Binder variants against single-stranded DNA-binding protein from Oligella

Target, Oligella single-stranded DNA-binding protein: MANLNKILIIGRLGADPEERTTQSGMSVSNFSVATTYKSKQGKETEWFKVTFFDRLAEVCNQYLAKGSLVYIEGRIKTEKYTDRDGIDRYVTKVIGEKLQMLGGRDDNQQSNNWGSQTKGETATNSYAQA

Starting design, a 72-residue minibinder: SEFLRVLLELARQAERDGNEGALARILYWIEYYLENGKPPNLSPEEQAEIARTGTRRARRRFRRLLRRLRRQ

Folding the sequences together gives this model.
């Protein structure tokens, strides 16, 4: 019997990714993604802590920024850790398996006009690669 | 079809914002989804190429897509 643990998210980054490296030298990218559910009564925002590893982490760290619009496929994982006071804590995160960039920041182009660091010579208000 | 609804909303927003790169990416996603019934699996390089080469006529393509979806 096969199992299924899959989550699909379209949302925007709340901040630039946090770049990390494991002891073995593997790249890690950590960031939060906001989704907003709109109903007749109002809006509800759900935040997802997302982690990518290895090559996809490098893509996240290089191309994503606050406000980036992304599609993410991943799996849910709850991790246990013991804090400095000896208390067990649980954090639920999305372990990213696929990433699609659907756009850059909508409202903010002052930080190098579309966020491109390798080809940032274009002076347009259009979105470009993150 | 919830994916389609969300993607269409994002495309309308990208069009209103004049974000032709995002519109091009979203349109490719919509067309692929309509044809294959599943999301595409694109590399970062492929996504960048779609944004660069697909911006031409992105708004026209979007309007043609909307008309096609309403003809049903």
């Amino acid at each position: 019997m096969a199992n299924l643990n899959k989550i699909l998210i379209i949302g925007r980054l709340g901040a630039d990714p946090e770049e990390r490296t494991t002891q073995s030298g593997m790249s890690v990218s950590n960031f939060s993604v906001a989704t907003t559910y709109k109903s007749k009564q109002g809006k509800e925002t759900e935040w997802f802590k997302v982690t990518f590893f290895d090559r996809l982490a490098e893509v996240c760290n290089q191309y994503l920024a606050k406000g980036s619009l992304v599609y993410i496929e991943g799996r849910i994982k709850t991790e246990k850790y013991t804090d400095r006071d000896g208390i067990d804590r649980y954090v639920t995160k999305v372990i990213g398996e696929k990433l699609q960039m659907l756009g850059g920041r909508d409202d903010n182009q002052q930080s190098n006009n579309w966020g491109s660091q390798t080809k940032g010579e274009t002076a347009t208000n259009s979105y470009a690669q993150a | 079809s919830e994916f389609l609804r969300v993607l269409l909303e994002l495309a309308r927003q990208a069009e209103r914002d004049g974000n032709e790169g995002a519109l091009a990416r979203i349109l490719y996603w919509i067309e692929y989804y309509l044809e294959n019934g599943k999301p595409p699996n694109l590399s970062p390089e492929e996504q960048a190429e779609i944004a660069r080469t697909g911006t031409r006529r992105a708004r026209r393509r979007f309007r043609r897509l909307l008309r096609r979806l309403r003809r049903q």

All structures and outcomes described here are computed predictions rather than measurements.

(1) A48I+L65V — predicted call: better. The starting design cannot be placed reliably on the target, whereas this variant can. In binder helix 3, I48 rests against target Y63; V65, in helix 4, makes no lasting contact. A larger hydrophobic side chain meeting the aromatic ring is a plausible cause, although neither replacement is tested alone. Both enter the parent sequence, the best design so far.

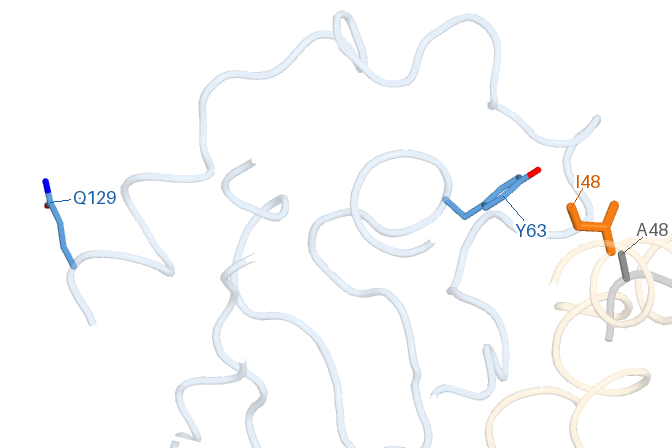
A48I with target Y63 and Q129; close-ups show the old side chain in gray, the new one in orange and target residues in blue. Each close-up shows one of several predicted models, with close polar atoms joined by dashes; the text follows the consensus of the predictions, so the two can differ.

(2) Predicted affinity class for I26M: compromised. In binder helix 2, I26 grazes target L69 and L102. M26 settles against L102 and binder W29 gains contact with target Q100, but binder F3 loses target L8. A branched side chain may support this region better than flexible methionine, though the contacts give no clear explanation. I26 stays.

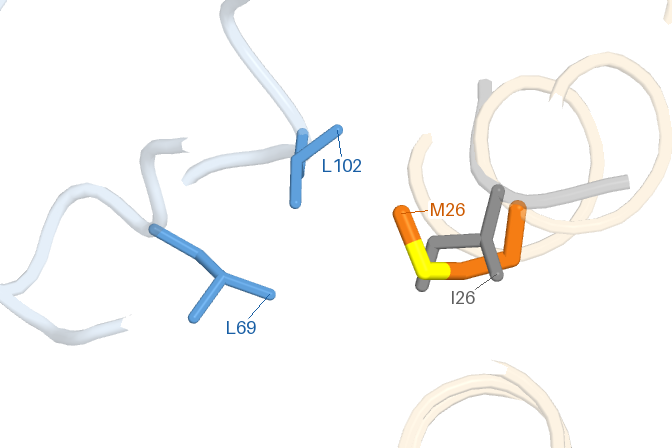
I26M with target L69 and L102.

(3) The predicted outcome of R25M is a gain in binding to the target. In helix 2, R25 hydrogen-bonds to the target M101 backbone, lies against L102 and G103, and forms a salt bridge with D107. M25 instead meets target L102 and W114. The binder shifts, bringing its W29 onto target Q100, its A51 onto target W114, and its P40 into a backbone hydrogen bond with target K98. Hydrophobic packing and the new seating apparently outweigh the lost polar bonds and the lost contact between binder F3 and target L8. R25M is carried forward.

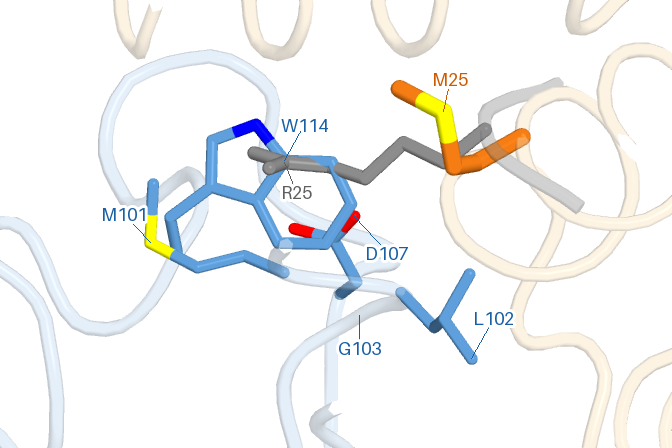
R25M with target M101, L102, G103, D107 and W114.

(4) In the modelled complex, W29H+N41E is a strongly affinity-reducing change. Binder W29, in helix 2, spans target Y71, Q100 and L102, while H29 keeps only L102. In the binder loop, N41 lies against target K98 and hydrogen-bonds to Q100, but E41 scarcely reaches either. The binder moves, gaining contacts with target I10 and rearranging its backbone hydrogen bonds. Either replacement could be responsible, and neither is kept.

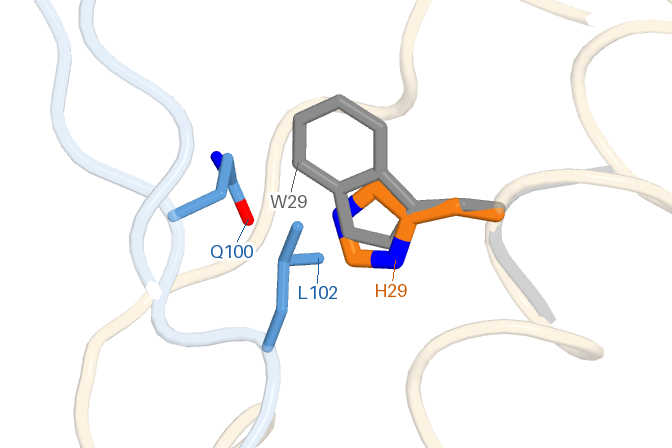
W29H with target Q100 and L102, the old binder superimposed on the new pose.

(5) Introducing W29H alone gives a steep decline in predicted binding. H29 retains target Q100 and L102 but loses Y71, and binder M25 leaves target W114 as the pose changes. This replacement thus suffices for a large loss without N41E, probably because the smaller, more polar ring cannot cover the surface that tryptophan does. W29 stays.

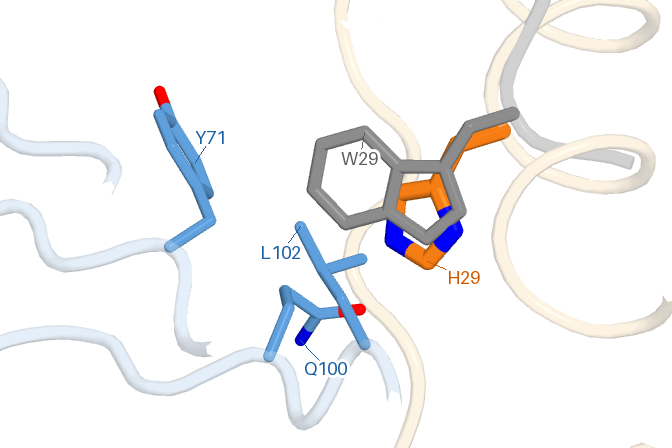
W29H with target Y71, Q100 and L102.

(6) If the binder takes on I26L+Q47S, its engagement with the target is predicted to be enhanced. L26 only brushes target L102. In helix 3, Q47 lies against target Q100, M101 and W114 and hydrogen-bonds to the M101 backbone, whereas S47 just reaches M101 and W114. The binder shifts, and its N19 loses a hydrogen bond to the target G104 backbone. These thinner contacts do not explain the gain. Both replacements join the parent sequence.

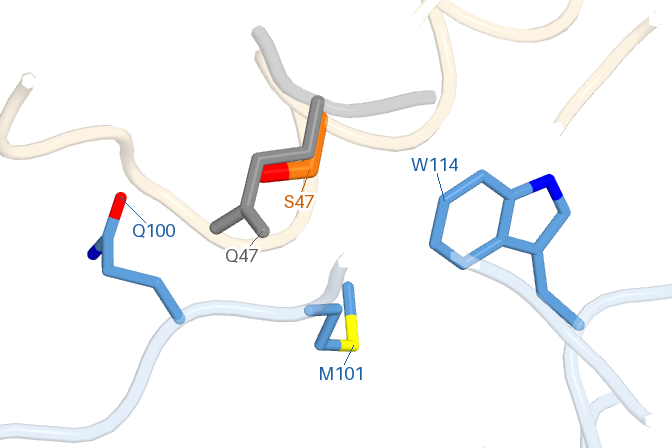
Q47S with target Q100, M101 and W114.

(7) P44Y — predicted call: far worse. In helix 3, P44 fits against V59 and Y63 of the target helix. Y44 meets target Y63 and M101 instead, and the displaced binder loses both the hydrogen bond from its N41 to target Q100 and the contact of its I48 with Y63. Tyrosine is probably too bulky for a site that suits compact proline. P44 stays.

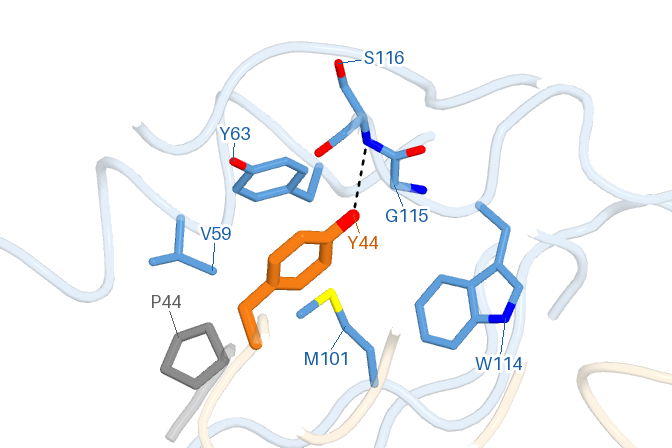
P44Y with target V59, Y63, M101 and W114.

(8) Predicted affinity class for L10K: severely compromised. In helix 1, L10 makes hydrophobic contact with target L69; with lysine there, no reliable complex emerges. A charged group is likely to be costly against this nonpolar patch. The parent sequence keeps L10.

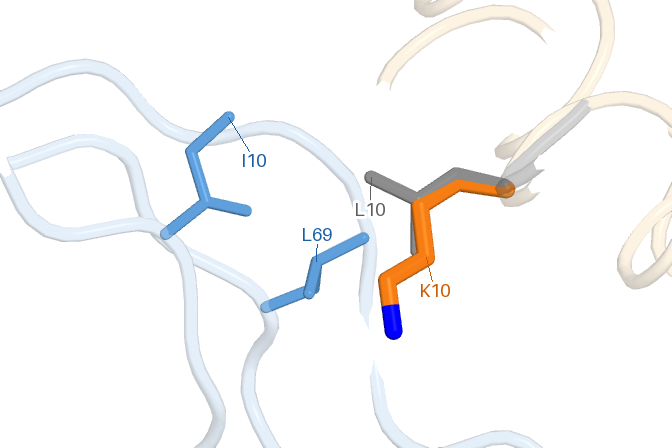
L10K with target I10 and L69, the variant superimposed on the parent's pose.

(9) The predicted outcome of V6D+A22S is a large loss of binding. In helix 1, V6 lightly contacts target I10, and D6 has no stable partner. In helix 2, both A22 and S22 merely skim the target around L102 and G103. The binder shifts, and the backbone hydrogen bond of its P40 moves from target K98 to Q100. Aspartate near a hydrophobic surface may be the problem, but the two effects are not separated. Both replacements are discarded.

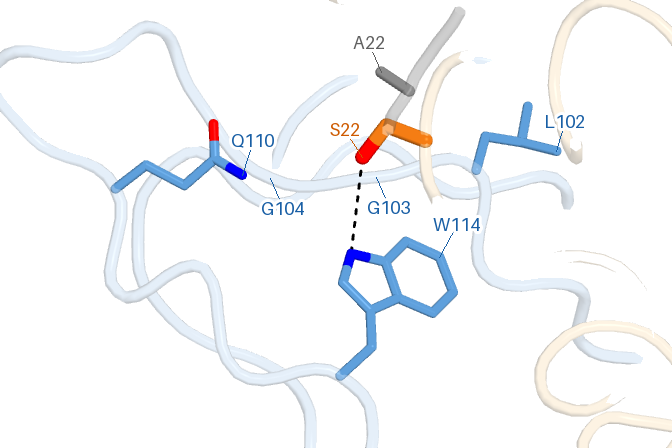
A22S with target L102, G103, G104 and W114.

(10) For the binder in complex with the target, L7I+P40R is predicted to reduce affinity sharply. In the parent sequence, L7 of helix 1 grazes target I10, and loop residue P40 forms a backbone hydrogen bond with target K98. The variant has no dependable placement. Proline may hold the loop in shape, although β-branched isoleucine could also disturb helix 1. Neither replacement is retained.

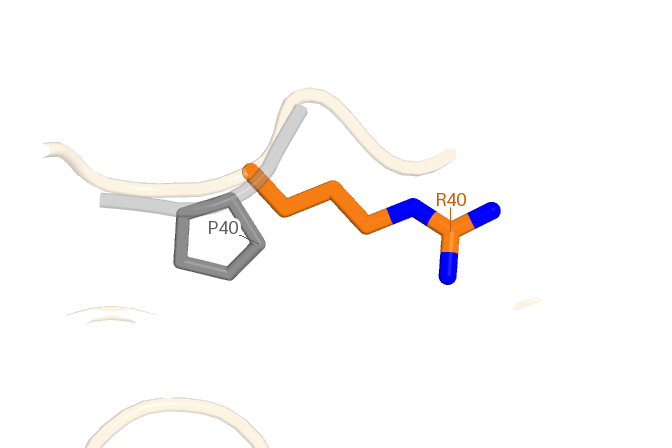
P40R, with no target residue near enough to be drawn.

(11) Introducing W29N brings a large decline in predicted binding. Where W29 covers target Y71, Q100 and L102, N29 yields no well-defined complex. Together with the histidine result, this suggests that the position needs a broad, largely nonpolar ring. W29 again stays.

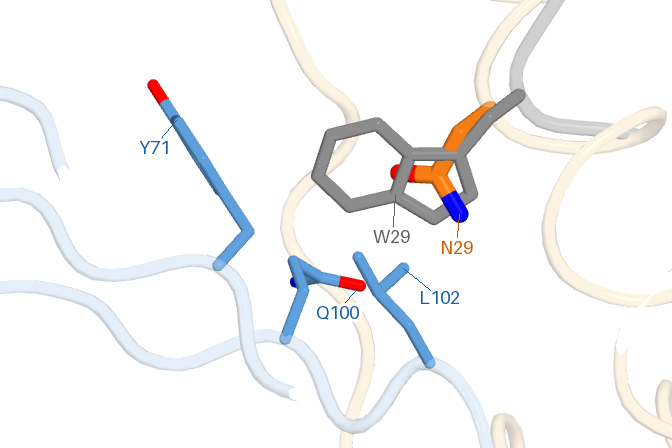
W29N with target Y71, Q100 and L102.

(12) With D17T+N19F, the binder's engagement is expected to be greatly impaired. D17, in helix 1, sits against the like-charged target D106, and loop residue N19 skirts target G104, R105 and D106. Although the apparent repulsion is removed, the variant cannot be positioned with confidence. Phenylalanine may suit this polar target loop poorly, or the binder's own turn may depend on the original residues. Both replacements are dropped.

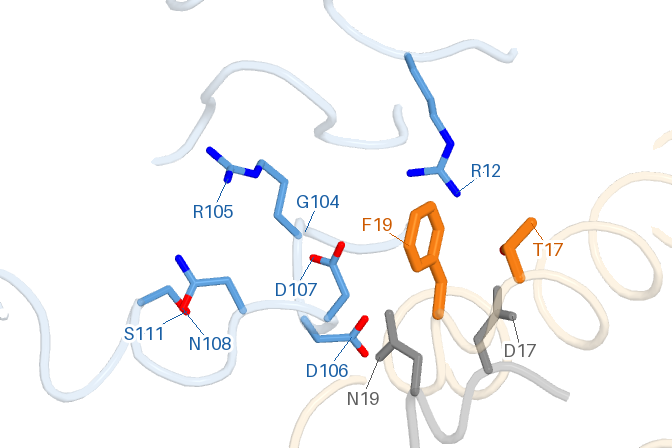
D17T+N19F with target residues including R12, G104, R105 and D106.

(13) F3V — predicted call: far worse. In helix 1, F3 lies against target Y71, whereas V3 holds no steady contact. The binder shifts, its V6 gaining target I10 and its N41 losing target K98. Valine is presumably too short to replace the contact between aromatic rings. F3 stays.

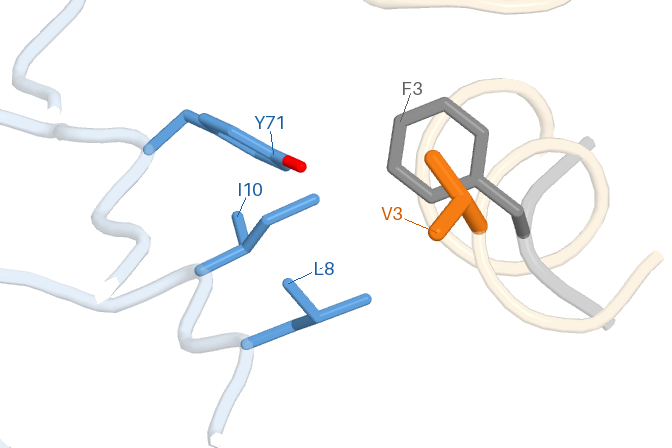
F3V with target L8, I10 and Y71.

(14) Predicted affinity class for L7F+P44D: severely compromised. In the parent sequence, L7 brushes target I10 and P44 rests on target V59 and Y63; the variant gives no trustworthy arrangement. Aspartate would put charge on a largely nonpolar patch, and phenylalanine may crowd helix 1, so the cause remains unassigned. Neither replacement is kept.

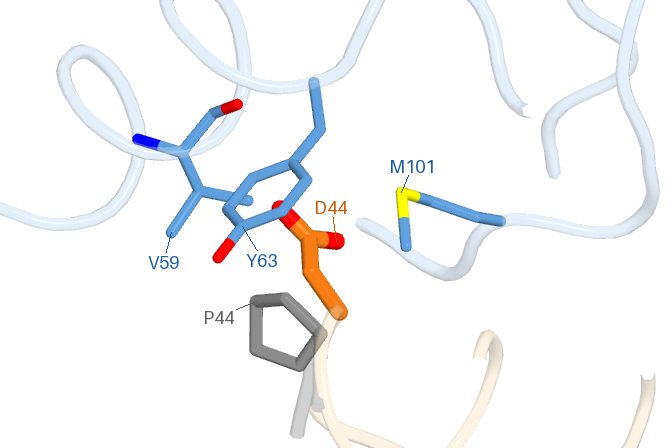
P44D with target V59, Y63 and M101, the variant superimposed on the parent's pose.

(15) The computed outcome of Q13R is a large loss of binding. In helix 1, Q13 has only marginal contact with target D106. R13 finds no lasting partner, despite being opposite in charge to that aspartate. The contacts do not account for so large an effect. Q13 stays.

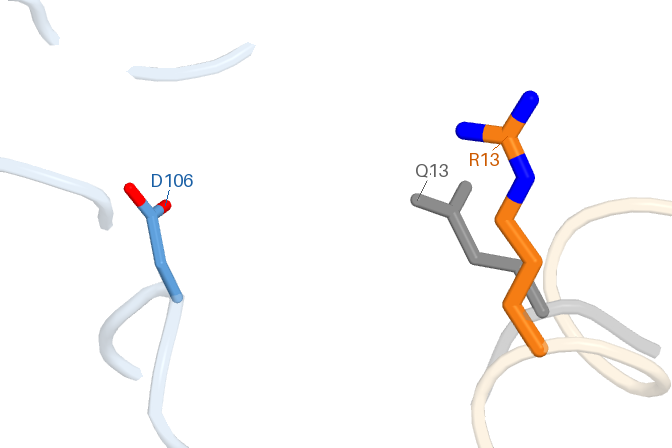
Q13R with target D106.

(16) In the modelled complex, A22E is an affinity-enhancing change. A22 hardly reaches target L102 and G103, while E22 forms a salt bridge with target R12 and lies along L69 and G103. Binder L26 also closes onto target L69, and binder I48 onto target M101. Glutamate appears to supply both the reach to fill this site and the charge to pair with arginine. A22E enters the parent sequence.

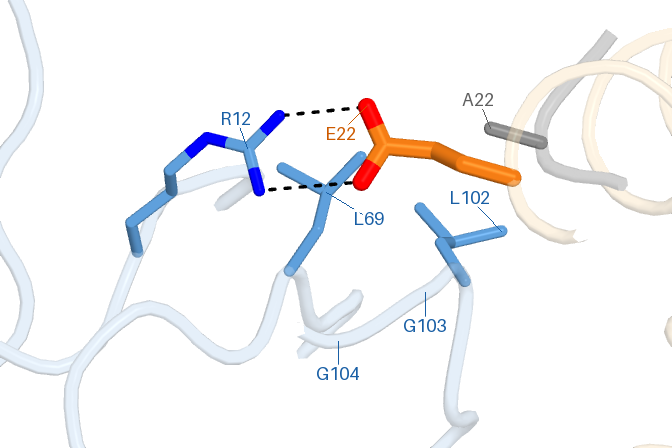
A22E with target R12, L69, L102 and G103.

(17) Introducing Q13E+G21R produces no real shift in predicted binding. Neither position 13 in helix 1 nor position 21 in helix 2 contacts the target steadily, before or after, which may explain the tolerance. Binder S47 loses its contact with target W114 at little apparent cost. The parent sequence is unchanged.

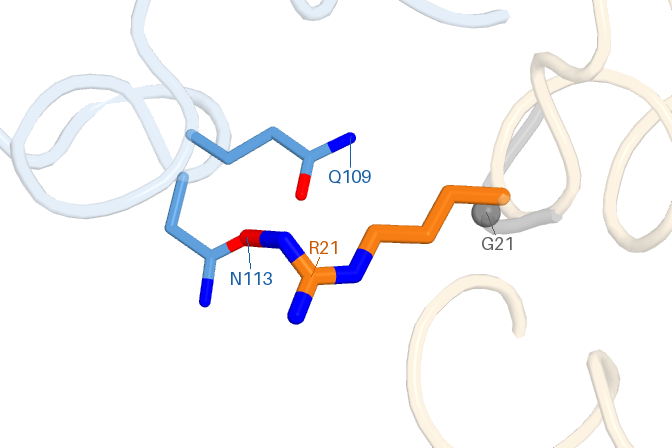
G21R with target Q109 and N113.

The best design overall is variant 16, which carries A22E+R25M+I26L+Q47S+A48I+L65V. Its predicted binding is far better than that of the starting design, and its interface is modelled with confidence.

Final sequence: SEFLRVLLELARQAERDGNEGELAMLLYWIEYYLENGKPPNLSPEESIEIARTGTRRARRRFRRVLRRLRRQ

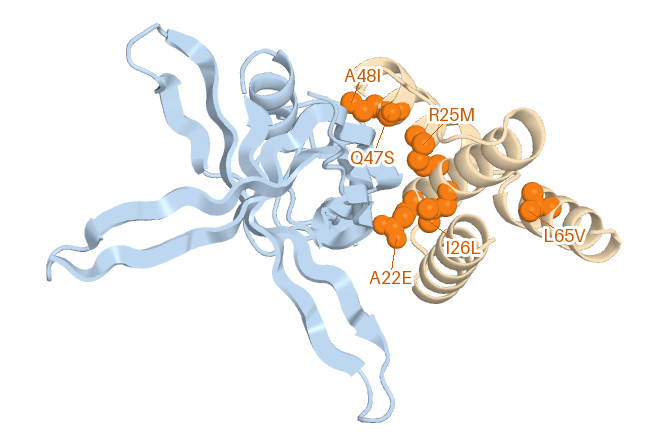
The whole final complex, with the target in pale blue, the binder in pale orange and side chains that differ from the start as orange spheres.

The predictions favor a binder that covers the target's strands with aromatic and hydrophobic side chains. Tryptophan at binder position 29 spans target Y71, Q100 and L102, phenylalanine at 3 meets Y71, and leucine at 10 meets L69. Methionine at 25 suits target L102 and W114 better than arginine does. Beside this patch, glutamate at 22 pairs with target R12.

The favored binder loop keeps P40, N41 and L42, which hydrogen-bond to target K98 and Q100. Against the target helix, compact proline at 44 fits V59 and Y63, and isoleucine at 48 bridges Y63 and strand residue M101. Binder L26, S47 and I48 all contact the target in the final model, but each is supported only as part of a paired replacement.

The predictions disfavor smaller side chains at binder positions 3 and 29, lysine at 10, methionine at 26, a bulky ring at 44 and, for unclear reasons, arginine at 13. Charged residues at 6, 40 and 44 and phenylalanine at 19 are also suspect, although that evidence comes only from double replacements.